The target was a YlxR family protein from Anthocerotibacteraceae.

Target sequence: MTQAPHVAENLRICLACRRKSGRDEFWRVVRVWPSHEVQLDQGMGRSAYLCPNASCLKQAQRKDRLAKVLKARVPPEVYAALWTRLQVKGQGTSAQVDRRRTDEISTNL

Starting binder: DKIIELVEKIVEKLSEEELEYLLNNLDDVAHDIASKYGDEDDDDYQDYVEEIEDFLEDYIEKKLKKLK

Co-folded model of the target and the binder:
């Protein structure tokens, strides 16, 4: 007997509050293999997920939880970029559609 | 841990190309394994994912490093 594939596809857990949701609901921070550079959204390697709100970002930043999960130092520029996203996201009406436009913030760090 | 033992058996048989693929997709692979062989609703689910990621990354990097 085969059920329809109700697979909990791409479920992730926020590193700050441990909320479980689809990865589309979280910011993704990646330590890119093999360079171990940390960047946002794009890249392949060890990843961490964080709710896109000030509470979770502040908690993660205060305890440096991104660095622990990624096993790498997280540049302050990464946190600054996330704070900027909160300001921009509060303005947009359909912001979730064009999220793929990102600067290479951590490329040279 | 039975999941780690199963992963070890599978990784041991993989080619270099497949090992590099796993590292390039570490997050997705670890979650796929944890959800398939573990319990997504378990409080320990995150721990399983992290254990699989730690094992995969450590094992594969060591193997690739020796080929250098």
């Amino acid at each position: 007997m085969t059920q329809a594939p109700h697979v909990a596809e791409n479920l992730r857990i926020c590193l700050a509050c441990r909320r479980k949701s689809g990865r589309d609901e979280f910011w993704r921070v990646v330590r890119v293999w093999p360079s171990h550079e940390v960047q946002l959204d794009q890249g392949m390697g060890r990843s961490a997920y964080l709710c896109p709100n000030a509470s979770c970002l502040k908690q993660a930043q205060r305890k440096d939880r991104l660095a622990k999960v990624l096993k790498a130092r997280v540049p302050p520029e990464v946190y600054a970029a996330l704070w900027t996203r909160l300001q921009v996201k509060g303005q947009g009406t359909s912001a979730q559609v064009d999220r793929r436009r990102t600067d290479e913030i951590s490329t040279n760090l | 841990d039975k999941i780690i033992e199963l992963v070890e058996k599978i990784v041991e048989k993989l080619s270099e190309e497949e090992l590099e693929y796993l590292l390039n997709n570490l997050d997705d692979v670890a979650h796929d394994i944890a959800s398939k062989y573990g319990d997504e609703d378990d409080d320990d689910y995150q721990d399983y994912v992290e254990e699989i990621e730690d094992f995969l990354e450590d094992y594969i990097e060591k193997k690739l490093k020796k080929l250098k």

All structures and binding outcomes described here were predicted by computation, and none was measured in an assay.

The first design made the swap N24M in the binder's second helix, where the asparagine had rested against M44 in a target loop. It would seem from the prediction that N24M left affinity higher, and the design became the incumbent. The methionine reached the target's W33 as well as M44, and its backbone hydrogen-bonded to that of target G45. Elsewhere, binder Y45 met target I13, while binder L26 left target G45. A long, flexible, nonpolar side chain probably suited the tryptophan and methionine surface better than a short amide.

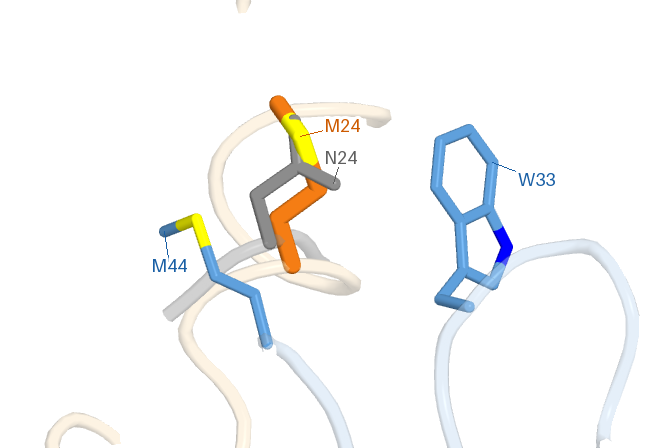
N24M beside target W33 and M44, with the old side chain in gray, the new one in orange and the target's residues in blue. Throughout, dashed lines are the polar contacts of just the one model drawn; a bond that most other predictions lack is treated as absent in the text.

H31N/Q46L/E53Y changed the binder's second and third helices. H31 had lain against target R12, Q46 had grazed target I13 and R18, and E53 had formed a salt bridge with target R46. With these swaps adopted, the target was predicted to be held more tightly, so all three passed into the incumbent. N31 kept the R12 contact, L46 settled against target L15, and Y53 lay along R46 while hydrogen-bonding to the backbone of target S47. Added nonpolar contact may have outweighed the lost salt bridge, though no single swap could be credited.

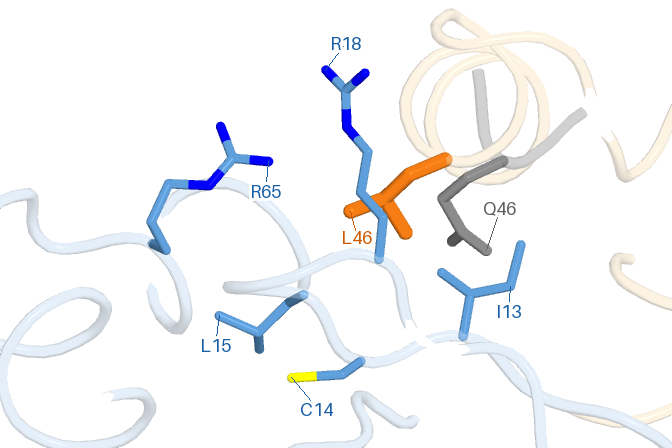
Q46L with target I13, C14, L15, R18 and R65.

L23H replaced a second-helix leucine that had leaned on target W33. As the prediction had it, L23H was a loss for binding, and the leucine stayed. Histidine still touched W33, but binder E20 and M24 both lost that ring, and M24 gave up its backbone bond to target G45. New contacts from binder E50 and Y53 apparently did not compensate. The more polar side chain may have unsettled the cluster around the tryptophan.

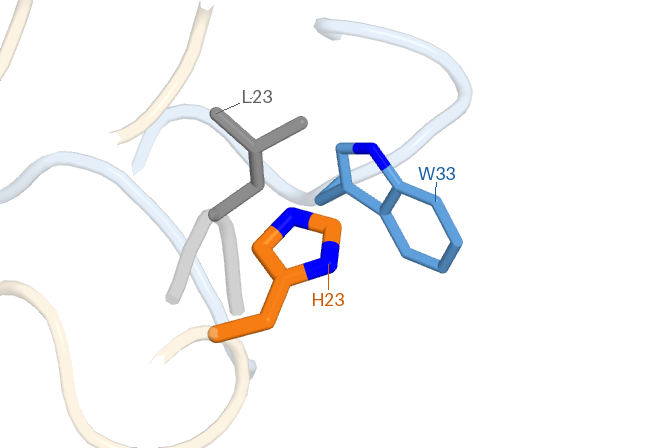
L23H next to target W33.

E20V altered another second-helix residue that had lain against target W33. The swap appeared to leave predicted affinity about where it was, and the incumbent stood. Valine also touched W33, which suggested that this contact did not depend on a negative charge.

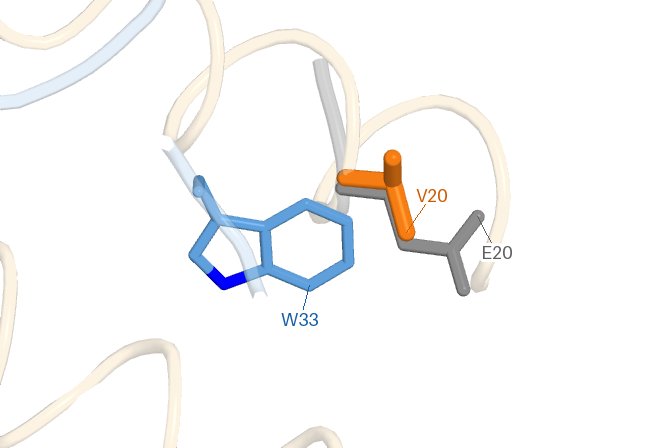
E20V next to target W33.

Y53S replaced the third-helix tyrosine that had covered target R46 and bonded to the backbone of target S47. With serine there, the target was expected to be held more weakly, and the swap was dropped. S53 only brushed R46 and made no bond to S47, although binder D27 gained a backbone bond to target G45. Serine has a hydroxyl too, but was probably too short to deliver it or to cover the arginine.

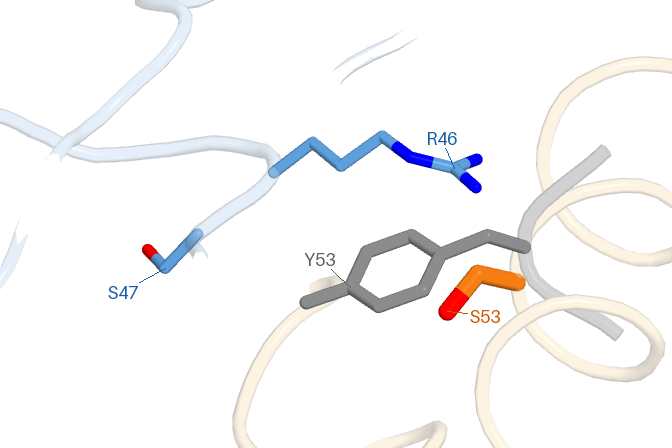
Y53S with target R46 and S47.

E20D shortened the binder glutamate beside target W33 by one carbon. In the computed comparison it was essentially a non-event for binding, so E20 remained. The aspartate hydrogen-bonded to W33, and binder E61 came to rest against the same ring. Taken with the valine result, this suggested a tolerant position where an extra hydrogen bond was worth little.

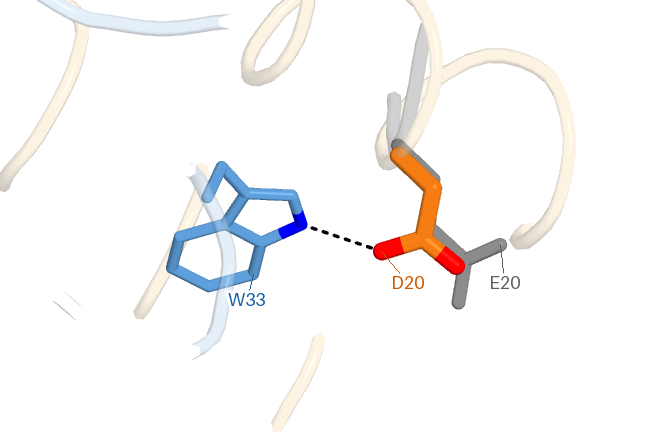
E20D next to target W33.

L46K put lysine in the binder's third helix, where leucine had been in contact with target L15. It would seem that L46K left predicted affinity far lower, and the incumbent was kept. The design could not be placed reliably on the target, so there were no new contacts to read. A plausible reason was that a positive charge fitted poorly among the target's nonpolar I13 and L15, with its positive R18 close by.

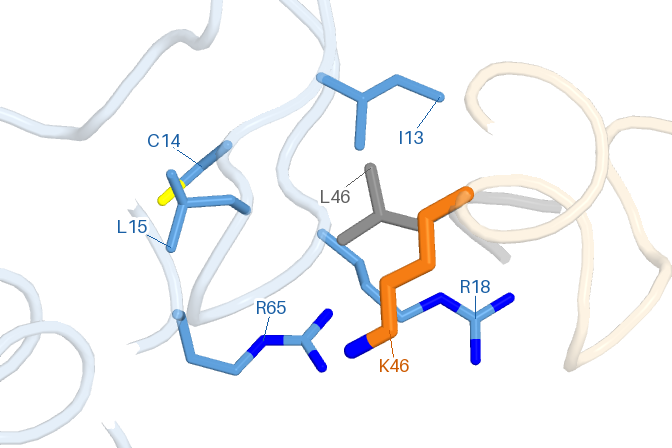
L46K with target I13, C14, L15, R18 and R65.

E50Y changed a third-helix glutamate that had only skimmed target R46, K68, V69 and K71. Once it was adopted, the modelled hold on the target was tighter, and this design took over as the incumbent. The tyrosine lay against V69 and hydrogen-bonded to the backbone of target S47, as binder Y53 did. Despite its basic neighbours, the glutamate had formed no salt bridge, and a ring tipped with a hydroxyl probably made better use of the space.

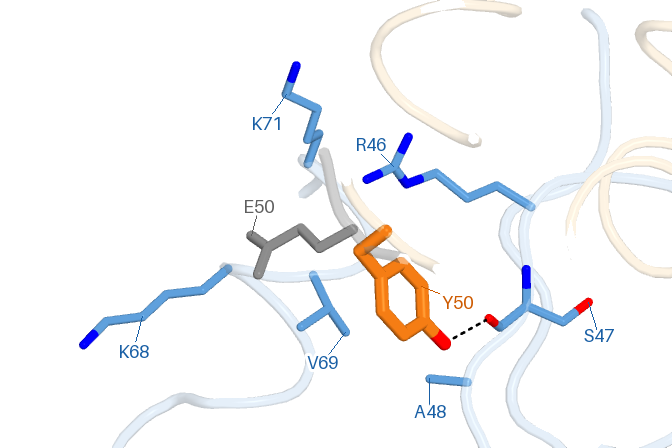
E50Y with target R46, S47, A48, K68, V69 and K71.

M24V/D43Q/Y45M touched the binder's second helix, the following loop and the third helix. M24 had contacted target W33, M44 and the G45 backbone, D43 had made a backbone hydrogen bond to target R18, and Y45 had rested on target I13. By the prediction, the combination was a large loss for binding, and it was discarded. V24 kept W33 and M44 but lost the G45 bond, Q43 hardly reached R18, and M45 found no lasting partner. The binder also shifted: its E20 left W33, and its D27 traded salt bridges with target R12 and R28 for contacts with target R46 and S47, while its D32 took up R12. Loosening several anchors at once probably let it slide, but the blame could not be divided.

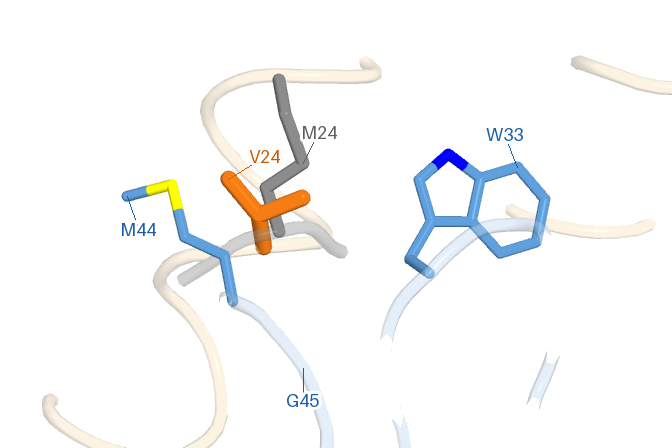
M24V with target W33, M44 and G45.

E57K reversed the charge of a third-helix residue that had formed salt bridges with target R31 and R46. The swap appeared to leave computed affinity much lower, and the glutamate was retained. No dependable binding arrangement emerged. Lysine would both remove those bridges and set a positive charge against the arginines, which was the likely cause.

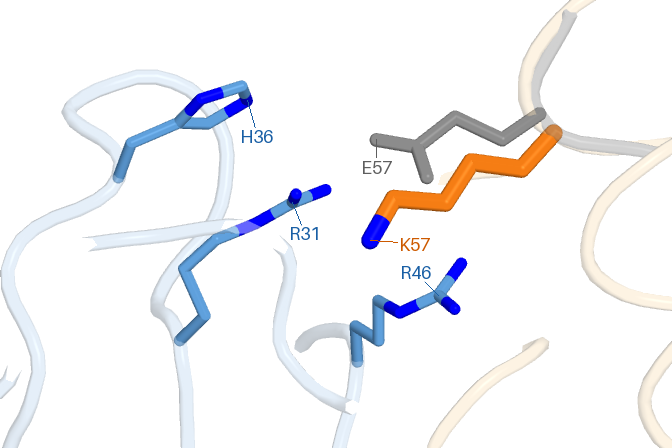
E57K laid onto the earlier design's pose, with target R31, H36 and R46.

M24N/Y53W/D54W restored the starting asparagine and put neighbouring tryptophans in the binder's third helix. M24 had engaged target W33, M44 and G45, Y53 had engaged target R46 and S47, and D54 had formed salt bridges with target R46 and K71. With these swaps, the target was predicted to be held far more weakly, and none was kept. The position of the binder was too uncertain to assign contacts. Undoing the methionine gain, removing an acid and crowding R46 with bulky rings could each have contributed.

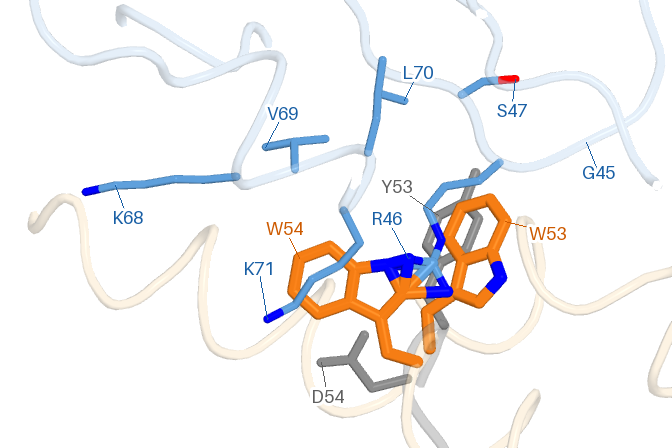
D54W and Y53W with target G45, R46, S47, K68, V69, L70 and K71.

In N31Y/E40V/L46Q, the binder's N31 had touched target R12, its loop residue E40 had made a backbone hydrogen bond to target K20, and its L46 had nestled among target I13, L15 and R18. As modelled, the set was a heavy loss for binding, leaving the incumbent in place. Y31 still met R12, and V40 touched K20 without the bond. Q46 kept I13 and bonded to the backbone of target C14, but lost L15 and R18. Binder D27 also lost its links to target R28 and S47, and binder Y50 its bond to S47. A polar residue at 46 was a reasonable suspect, given the lysine result, but was not tested alone here.

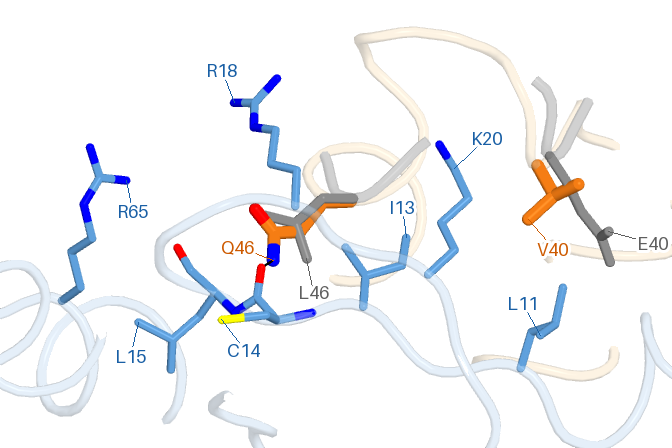
L46Q and E40V with target L11, I13, C14, L15, R18, K20 and R65.

E40W/Y53W/D54Q replaced the binder residues that had bonded to target K20, covered target R46 while bonding to S47, and bridged R46 and K71, respectively. It would seem that these swaps left predicted affinity far lower, and they were set aside. No trustworthy complex was obtained. Removing two acids opposite a basic surface was one possible cause, and a tryptophan that could not stand in for tyrosine was another.

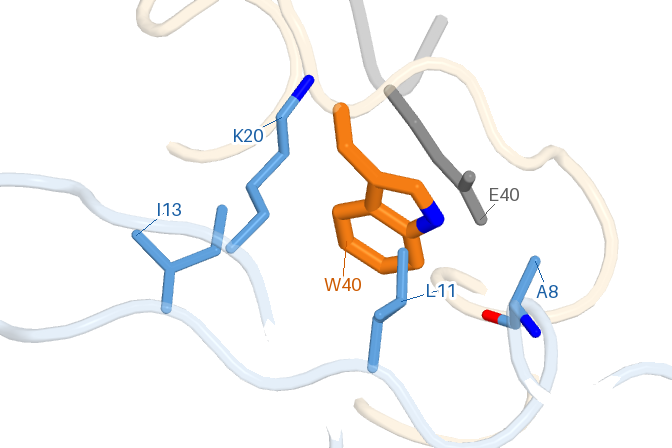
E40W laid onto the earlier design's pose, with target A8, L11, I13 and K20.

Y53M exchanged the binder tyrosine lying along target R46 and bonded to the S47 backbone for a flexible, nonpolar chain. With methionine in place, the expected hold on the target was weaker, so the incumbent was unchanged. M53 maintained contact with R46 but not the hydrogen bond, and binder D27 lost its links to target R28 and S47. Since serine had also fallen short, the position seemed to need both the reach of the ring and its hydroxyl.

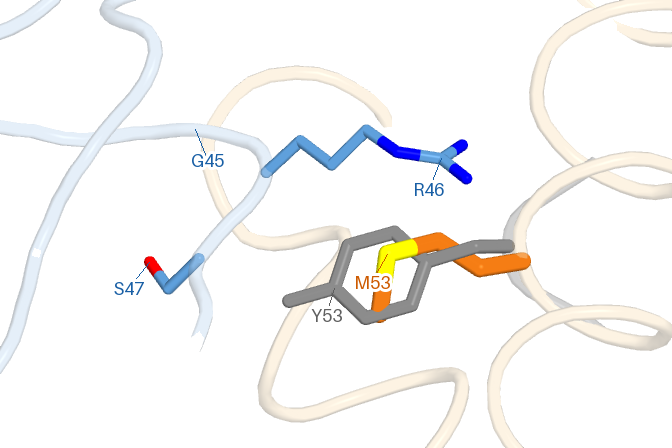
Y53M with target G45, R46 and S47.

D1S changed the binder's N-terminal residue, which had made no persistent contact with the target. According to the prediction, D1S was a gain for binding, and the design became the incumbent. The serine likewise stayed clear of the target, and the only change at the interface was that binder D27 lost its hydrogen bond to target S47. The contacts did not explain the improvement.

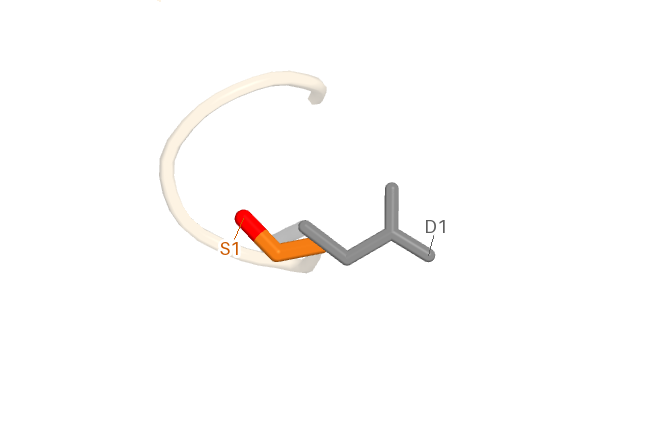
D1S, with no target residue close enough to be drawn.

D44Q/L46I/Y50E involved the binder's loop and third helix. D44 had grazed target R18, L46 had sat among target I13, L15 and R18, and Y50 had contacted target V69 and the S47 backbone. Together the swaps appeared to leave modelled affinity much lower, and they were rejected. Q44 and I46 touched the same residues as their predecessors, while E50 lost the S47 bond and only skimmed target R46, K68 and V69. Reversing the earlier tyrosine gain probably contributed, though the lost charge at 44 and the different branching at 46 could also have mattered.

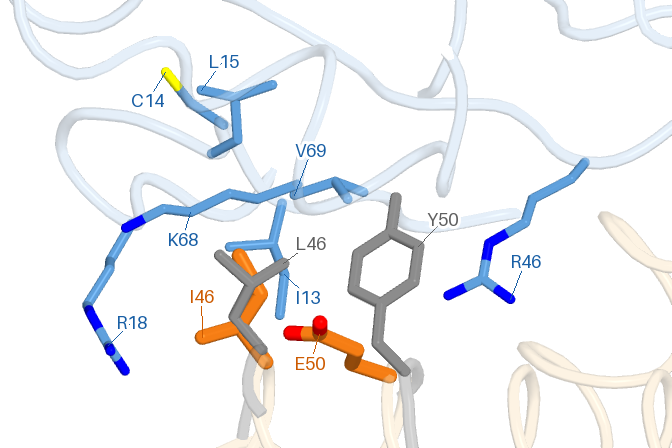
L46I and Y50E with target I13, C14, L15, R18, R46, K68 and V69.

The best design overall carried D1S/N24M/H31N/Q46L/E50Y/E53Y. It was predicted to bind far better than the starting binder, and its interface was modelled with confidence.

Final binder: SKIIELVEKIVEKLSEEELEYLLMNLDDVANDIASKYGDEDDDDYLDYVYEIYDFLEDYIEKKLKKLK

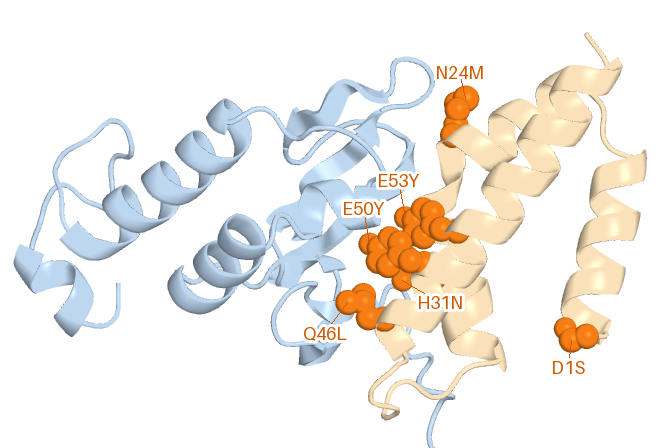
The whole final complex, with the target in pale blue, the binder in pale orange and the side chains that differ from the start as orange spheres.

The predictions favored a binder that met this target's basic surface with acids and covered its nonpolar patches with well-fitted side chains. Binder E57, paired with target R31 and R46, was the best-supported acid. Other salt bridges joined binder D27 to target R12 and R28, D28 to R12 and R23, D41 to K20, D47 to R18, and D54 to R46 and K71, although none of these acids was swapped alone.

The favored nonpolar residues were binder L23 and M24 against target W33, with M24 also reaching M44, and binder L46 among target I13, L15 and R18, supported by binder Y45 on I13. At binder positions 50 and 53, the predictions favored tyrosines, which covered target V69 and R46 respectively and bonded to the S47 backbone. Position 20 accepted glutamate, aspartate or valine about equally, while the preference at 31 stayed unresolved and the benefit of serine at 1 unexplained.

The swaps to avoid, on these predictions, were lysine at binder 46 or 57, histidine at 23, serine or methionine at 53, and a return to asparagine at 24 or glutamate at 50. Tryptophan at 53 together with loss of the acid at 54 was also disfavored, though it was only seen alongside other changes.